Scientist: The target is a DUF7716 domain-containing protein from Actinomycetes: MEMLLGRVLCTAGELPWTHALFAPPDSRFDDESLPVLVWDVDDVADGATDLPSQASVLGYEYVLGIDDVQSIVANARAQRPGATTADLLLAFQHYLARDAFVVWTR

The starting minibinder has 85 residues: SVVELLRAARYMIHITKKLMKEVEESGKPGWREVYARLEGLLAALLAVRASVANPEVSRSVKEELVREGEVSFYEVRAYARGFLQ

Folding the sequences together gives this model.
Amino acid sequence: MEMLLGRVLCTAGELPWTHALFAPPDSRFDDESLPVLVWDVDDVADGATDLPSQASVLGYEYVLGIDDVQSIVANARAQRPGATTADLLLAFQHYLARDAFVVWTR
Amino acid sequence: SVVELLRAARYMIHITKKLMKEVEESGKPGWREVYARLEGLLAALLAVRASVANPEVSRSVKEELVREGEVSFYEVRAYARGFLQ
């Protein structure tokens, strides 16, 4: 399923944890309008590739599992119950870069 | 790059967790042994990810750890997928 990144972040709890987020090569994750693929991480055609055929056809690459996206969003909302899409995007970028949850002092 | 190494480790961890769930849910005879192999792999991959994320670890060491993790991952994944078939 193709979605915008901001929608993935806002609806993460409704997505299957066995799915992953795939995106075009060299994507920047500072844009909530980035088109992404959410698809079963393990739905590969016979034999060869580590990518689902939907991702392979689009030339998309694995970014992060939906289980991790759900954790990022839950952590962010626990710190800021009114977290905006922009807040969630910052938390997502932080996790991708640091392998750690963002920490907001409030 | 460190970003690409993190993606590789995260991918392998995610597949490993999903296989663990599938193996357990299968209930097939011998599933506990397969699950234990996957647990060992998961622990190793989590250590790889931690090393990749550690700025004190050199880039060449990070690359080697991911490569070693990939060898183990493909071997154990093939074993687990064969069990599930």
């Amino acid at each position: 399923m193709e979605m915008l990144l901001g929608r993935v972040l806002c609806t993460a709890g409704e997505l299957p944890w066995t799915h992953a987020l795939f995106a075009p090569p060299d994507s920047r994750f500072d844009d909530e309008s980035l088109p992404v693929l959410v698809w079963d991480v393990d739905d590969v055609a016979d034999g060869a590739t580590d990518l689902p055929s939907q991702a392979s056809v689009l030339g998309y690459e694995y970014v992060l599992g939906i289980d991790d996206v759900q954790s990022i969003v839950a952590n962010a909302r626990a710190q800021r119950p009114g977290a905006t899409t922009a807040d969630l995007l910052l938390a997502f970028q932080h996790y991708l870069a640091r392998d750690a949850f963002v920490v907001w002092t409030r | 790059s460190v970003v690409e190494l993190l993606r590789a480790a995260r991918y392998m961890i995610h597949i490993t967790k999903k296989l663990m769930k599938e193996v357990e849910e299968s209930g097939k005879p011998g599933w506990r042994e397969v699950y234990a192999r996957l647990e060992g792999l998961l622990a190793a991959l989590l250590a790889v990810r931690a090393s990749v994320a550690n700025p004190e670890v050199s880039r060449s060491v990070k690359e080697e750890l991911v490569r070693e993790g990939e060898v183990s991952f493909y071997e154990v994944r093939a074993y687990a997928r064969g069990f599930l078939q």

Where do they meet?

Colleague: Binder helix 1 lies across the target's Trp17, Val41 and Tyr62, with helices 2 and 3 contributing. The site is rich in acidic target residues, including Asp40, Asp42, Asp50 and Asp99. All structures here are computer models, and the effects on binding are predicted from them, not measured.

Scientist: What does Ile15Glu + Lys18Glu do to the binder?

Colleague: It brings a large predicted loss, with no reliable pose. Ile15 originally touches the target's Val41 and Asp42, while Lys18 pairs with target Asp40. Two new carboxylates probably repel this acidic patch.

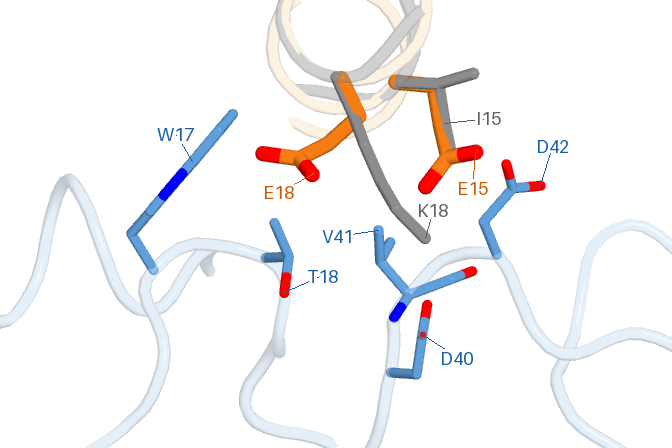
Ile15Glu + Lys18Glu is overlaid on the earlier pose, with old side chains gray, new ones orange, and target residues including Asp40, Val41 and Asp42 blue. Throughout, dashed lines are the polar contacts of just the one model drawn; some don't hold up in repeat predictions, and the text doesn't count them.

Scientist: And Ile15Val + Arg49Lys?

Colleague: The modelled interface improves, making this the current lead. The smaller valine still touches target Val41, and lysine preserves the salt bridge to target Asp99. Such similar contacts leave the gain unexplained.

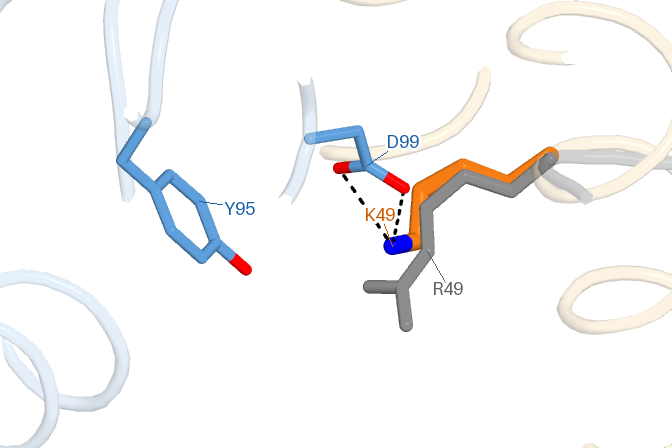
Arg49Lys is shown beside target Tyr95 and Asp99.

Scientist: How does Arg10Ile + Tyr11Phe compare with that lead?

Colleague: The predicted loss is large, and no dependable pose emerges. Isoleucine cannot reproduce Arg10's salt bridge to target Asp99 or its hydrogen bonds to the target backbone at Tyr95 and Leu96. Phenylalanine lacks Tyr11's hydroxyl for bonding to the backbone of target Asp50.

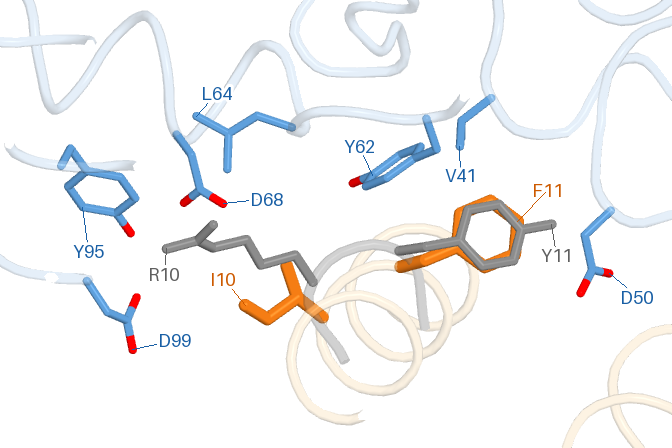
Arg10Ile + Tyr11Phe appears with target Asp50, Tyr62, Tyr95 and Asp99.

Scientist: What about Arg10Ser + Tyr74Ile?

Colleague: The modelled interface deteriorates sharply, leaving the binder's placement uncertain. Serine, short and neutral, probably cannot replace Arg10's network, and isoleucine cannot make Tyr74's hydrogen bond to target Asp50.

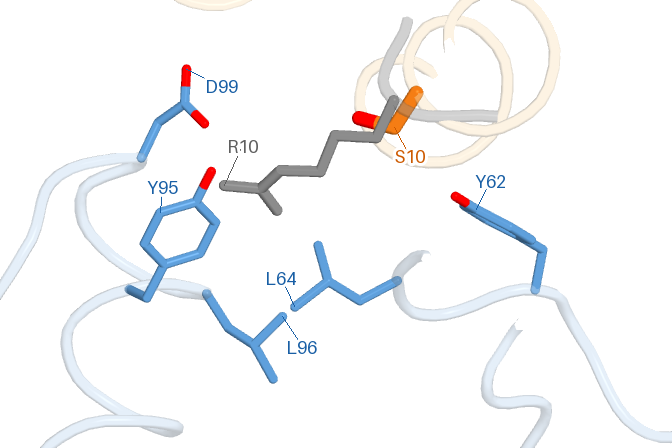
Arg10Ser is shown near target Tyr95, Leu96 and Asp99.

Scientist: What happens with Tyr11Arg + Glu22Asp?

Colleague: There is a predicted gain, and both mutations join the current lead. Arg11 keeps tyrosine's contacts with target Asp50 and Tyr62, gives up target Val41, and adds a salt bridge to Asp50. That charge pairing plausibly helps, since binder position 22 has no lasting contact either way, but neither mutation is assessed alone.

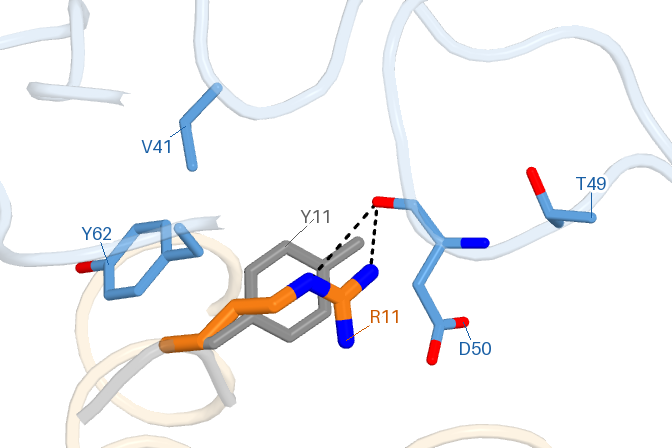
Tyr11Arg appears with target Val41, Asp50 and Tyr62.

Scientist: And Arg11Ile + Gln85Phe?

Colleague: That gives a predicted loss. Ile11 still rests against target Tyr62, but both it and binder Tyr74 lose hold of target Asp50. At the binder's tail, phenylalanine forfeits Gln85's hydrogen bond to target Asp46.

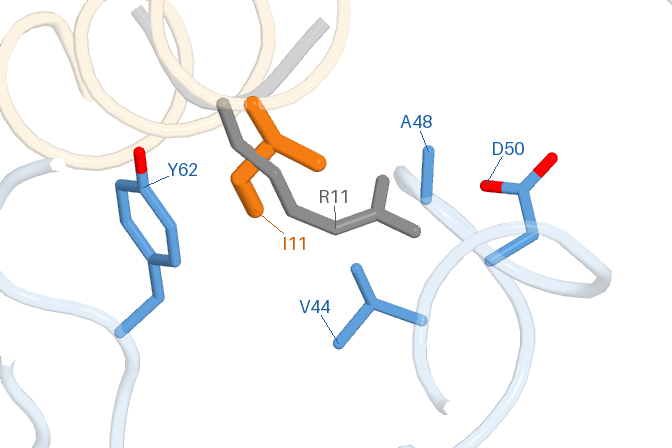
Arg11Ile is drawn beside target Asp50 and Tyr62.

Scientist: How does Val15Ile + Lys21Tyr fare?

Colleague: The modelled interface is essentially level, so the lead stays. Isoleucine touches target Val41 and Asp42 just as valine does in the lead. Tyr21 keeps lysine's contact with target Trp17, though not Thr18.

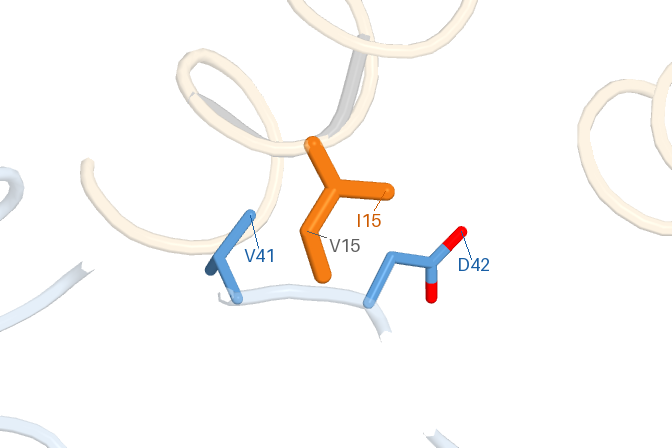
Val15Ile is shown with target Val41 and Asp42.

Scientist: What of Arg7Thr + Arg10Met?

Colleague: The modelled interface deteriorates. Thr7 trades a salt bridge with target Glu61 for contact with Tyr62, while Met10 only grazes the surface where arginine bonded. Removing two positive charges probably suits this acidic site poorly.

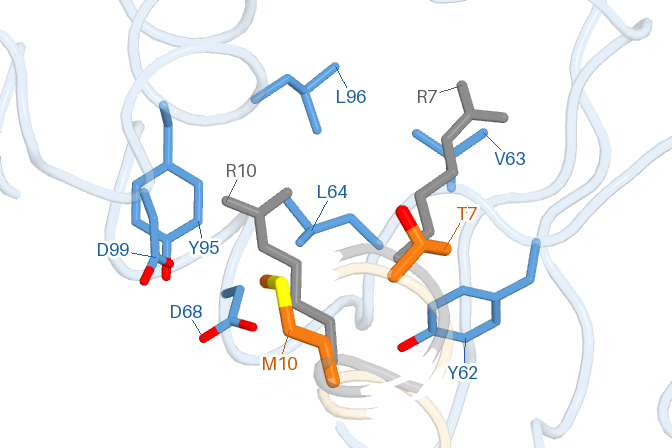
Arg7Thr + Arg10Met appears near target Tyr62, Leu64, Tyr95 and Asp99.

Scientist: And Glu4Asp + His14Gln?

Colleague: This design shows a predicted gain and becomes the current lead. Gln14 gives up histidine's packing against target Trp17 and Ala20 but keeps the hydrogen bond to the Trp17 backbone, adding others to the target's His19 backbone and Tyr62. Its flexible amide, both donor and acceptor, may fit these partners better. Binder position 4 makes no steady contact, although its contribution cannot be excluded.

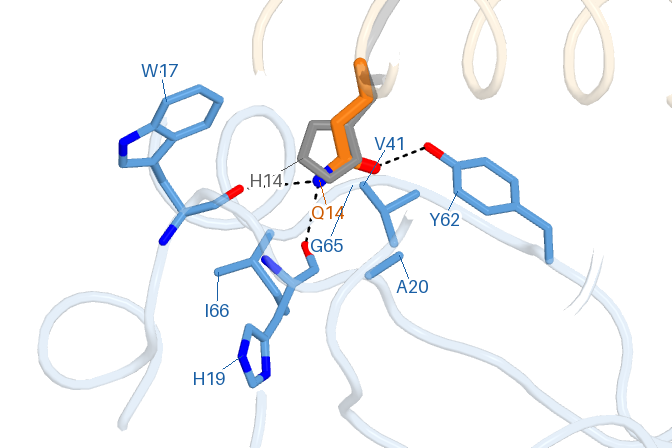
His14Gln is drawn among target Trp17, His19, Val41 and Tyr62.

Scientist: What does Gln14Val + Arg81Val do?

Colleague: It produces a large predicted loss. Val14 touches target Val41 and Tyr62, but its side chain cannot hydrogen-bond. On helix 3, Val81 loses arginine's salt bridges to target Asp42 and Asp46, along with bonds to that loop's backbone.

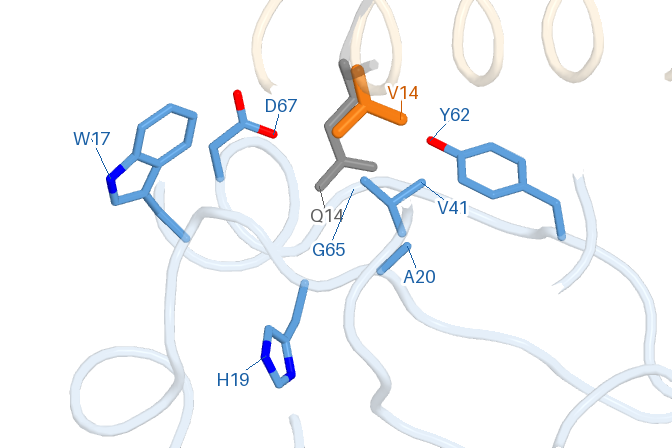
Gln14Val is shown with target Trp17, His19, Val41 and Tyr62.

Scientist: How about Arg10Met + Arg11Gln?

Colleague: The modelled interface deteriorates greatly. Gln11 retains the backbone hydrogen bond at target Asp50, but Met10 makes only glancing contact, and their salt bridges to target Asp50 and Asp99 disappear. Neutral side chains seem inadequate for this pair.

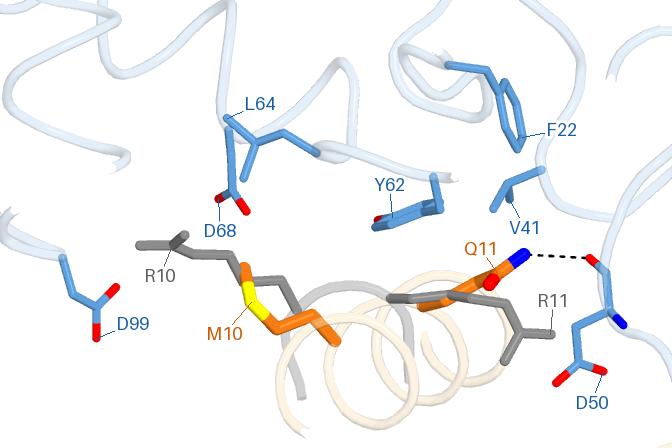
Arg10Met + Arg11Gln appears beside target Asp50, Tyr62 and Asp99.

Scientist: And Leu6Arg + Arg81Asn?

Colleague: The result is a predicted loss. Where leucine simply touches target Asp99, Arg6 forms a salt bridge and also bonds to the nearby backbone. However, Asn81 lets go of the target's Asp42 loop, and binder Arg10 loses target Tyr95, which may outweigh the new bonds.

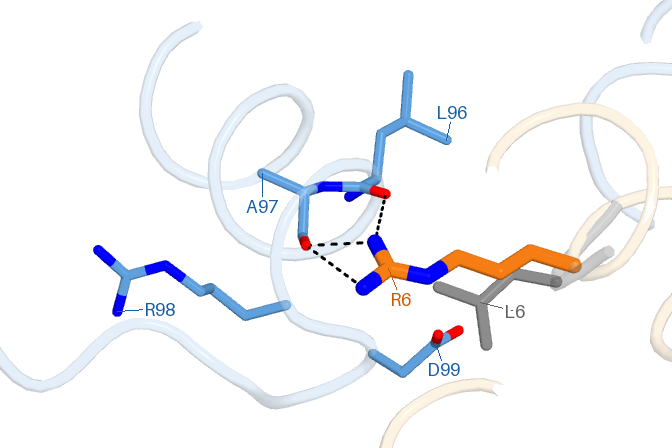
Leu6Arg is drawn near target Leu96, Ala97 and Asp99.

Scientist: What comes of Arg10His + Arg11Lys?

Colleague: Here the modelled interface deteriorates. Lys11 keeps the salt bridge to target Asp50, and His10 hydrogen-bonds to target Asp68 and Asp99, but neither bonds to the target backbone. Arginine's branched, donor-rich tip may matter beyond its charge.

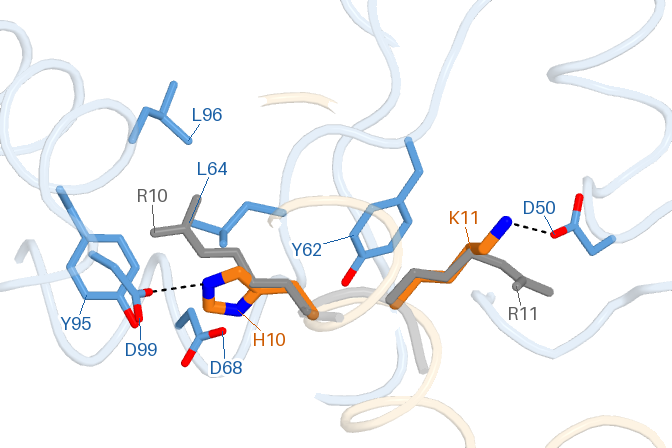
Arg10His + Arg11Lys is shown with target Asp50, Asp68, Tyr95 and Asp99.

Scientist: And Arg10Met + Lys49Tyr?

Colleague: A large predicted loss follows, without a trustworthy pose. Both original residues form salt bridges with target Asp99, so the mutations probably leave that carboxylate without a charged partner.

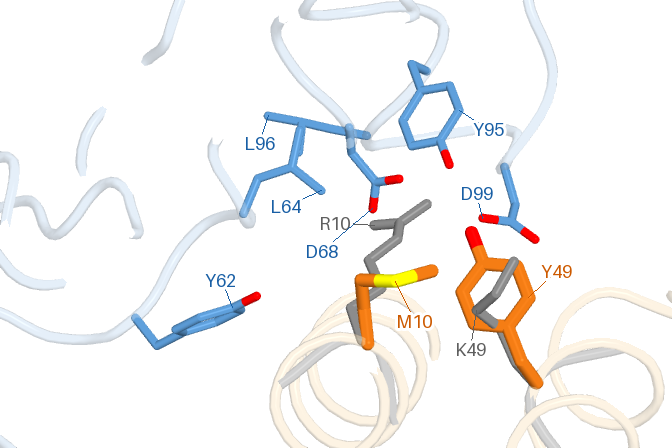
Arg10Met + Lys49Tyr is overlaid on the earlier pose near target Tyr95, Leu96 and Asp99.

Scientist: How does Leu6Glu + Arg77Leu do?

Colleague: The modelled interface deteriorates severely. Glu6 only brushes target Asp99, which may repel it, and Leu77 loses arginine's salt bridge to target Asp42. Binder Arg10 also loses its bonds to the target backbone.

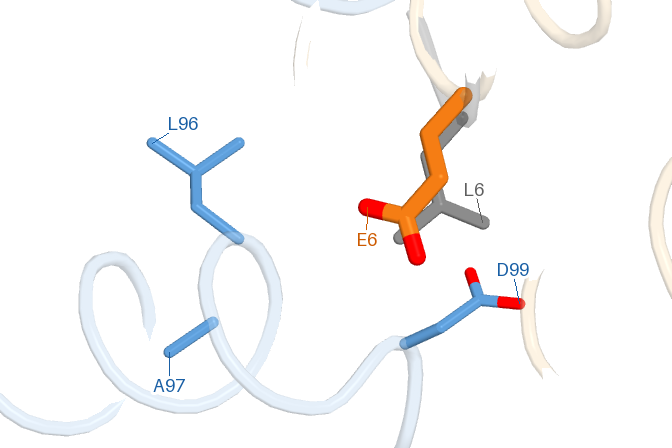
Leu6Glu appears beside target Leu96, Ala97 and Asp99.

Scientist: What about Lys18Tyr + Tyr74Arg?

Colleague: It registers a predicted loss. Tyr18 touches more of the target but replaces the salt bridge to target Asp40 with a hydrogen bond. Arg74 makes the opposite exchange at target Asp50 and loses tyrosine's packing. The contacts do not settle which trade is costly.

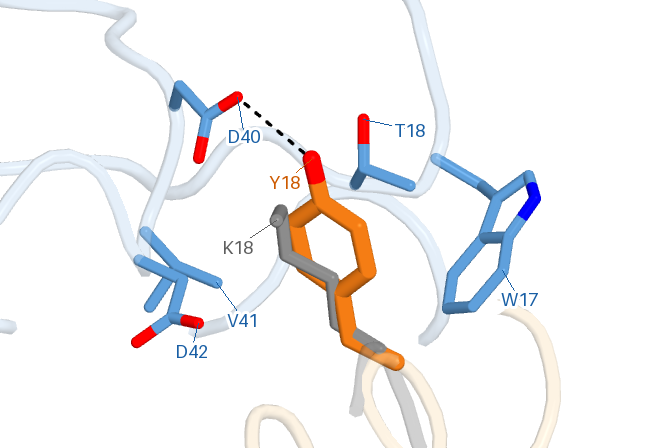
Lys18Tyr is shown among target Thr18, Asp40, Val41 and Asp42.

Scientist: And Arg7Ala + Lys21Asn?

Colleague: The prediction hardly moves, and the lead is kept. Ala7 loses the salt bridge to target Glu61, while Asn21 still touches target Trp17. Binder Lys18 also loses its pairing with target Asp40, so apparently not every salt bridge is essential.

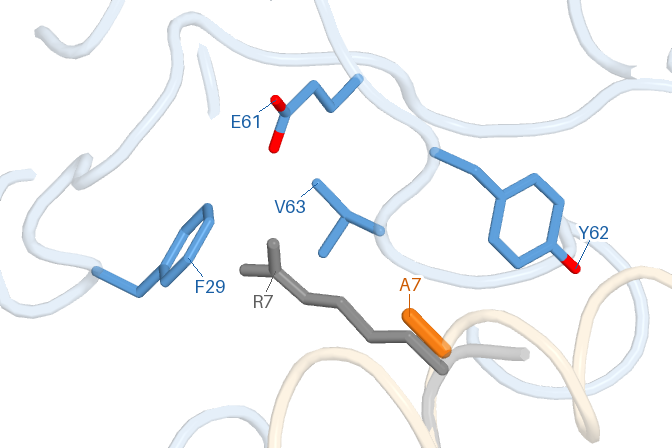
Arg7Ala is drawn near target Glu61 and Tyr62.

Scientist: What does Val15Ile + Lys21Tyr do on this lead?

Colleague: Again there is no clear predicted change, and it is not carried forward. Ile15 preserves contact with target Val41 and Asp42, and Tyr21 with target Trp17, suggesting some freedom in size at both positions.

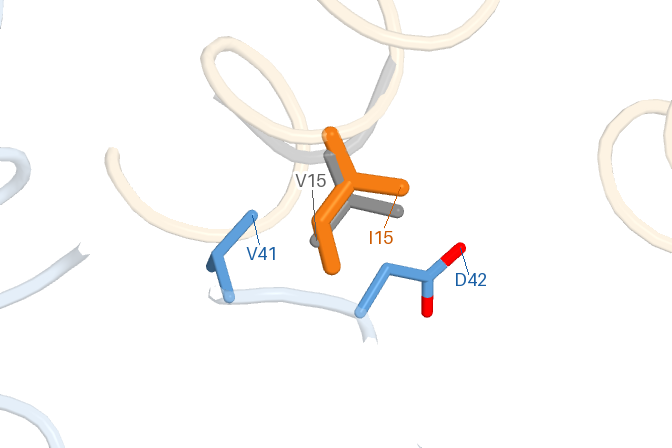
Val15Ile appears beside target Val41 and Asp42.

Scientist: Which design is best overall?

Colleague: The one combining Ile15Val + Arg49Lys, Tyr11Arg + Glu22Asp and Glu4Asp + His14Gln. It has a confidently modelled interface and a large predicted gain over the start. Its sequence is: SVVDLLRAARRMIQVTKKLMKDVEESGKPGWREVYARLEGLLAALLAVKASVANPEVSRSVKEELVREGEVSFYEVRAYARGFLQ

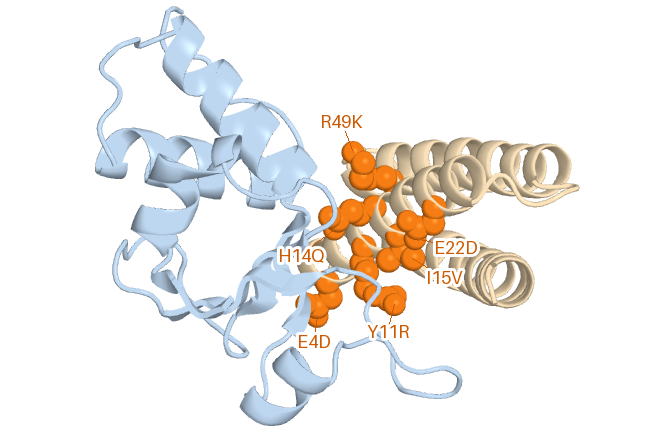
The whole final complex shows the target in pale blue, the binder in pale orange, and side chains that differ from the start as orange spheres.

Scientist: So what does this target want from a binder?

Colleague: The predictions favor arginines that pair with an acid while also bonding to the target backbone: binder Arg10 at target Asp99, Arg11 at target Asp50, and Arg81 at target Asp42 and Asp46. Every design replacing any of them fares worse, although paired mutations make individual roles an inference. The models also favor a hydrogen-bonding glutamine at binder position 14 and valine or isoleucine at 15, supported by the binder's Leu6, Lys18, Lys49, Tyr74 and Arg77. Binder positions 7 and 21 appear more tolerant. The predictions argue against adding acids at binder positions 6, 15 and 18, and against exchanging the central polar network for hydrophobic side chains.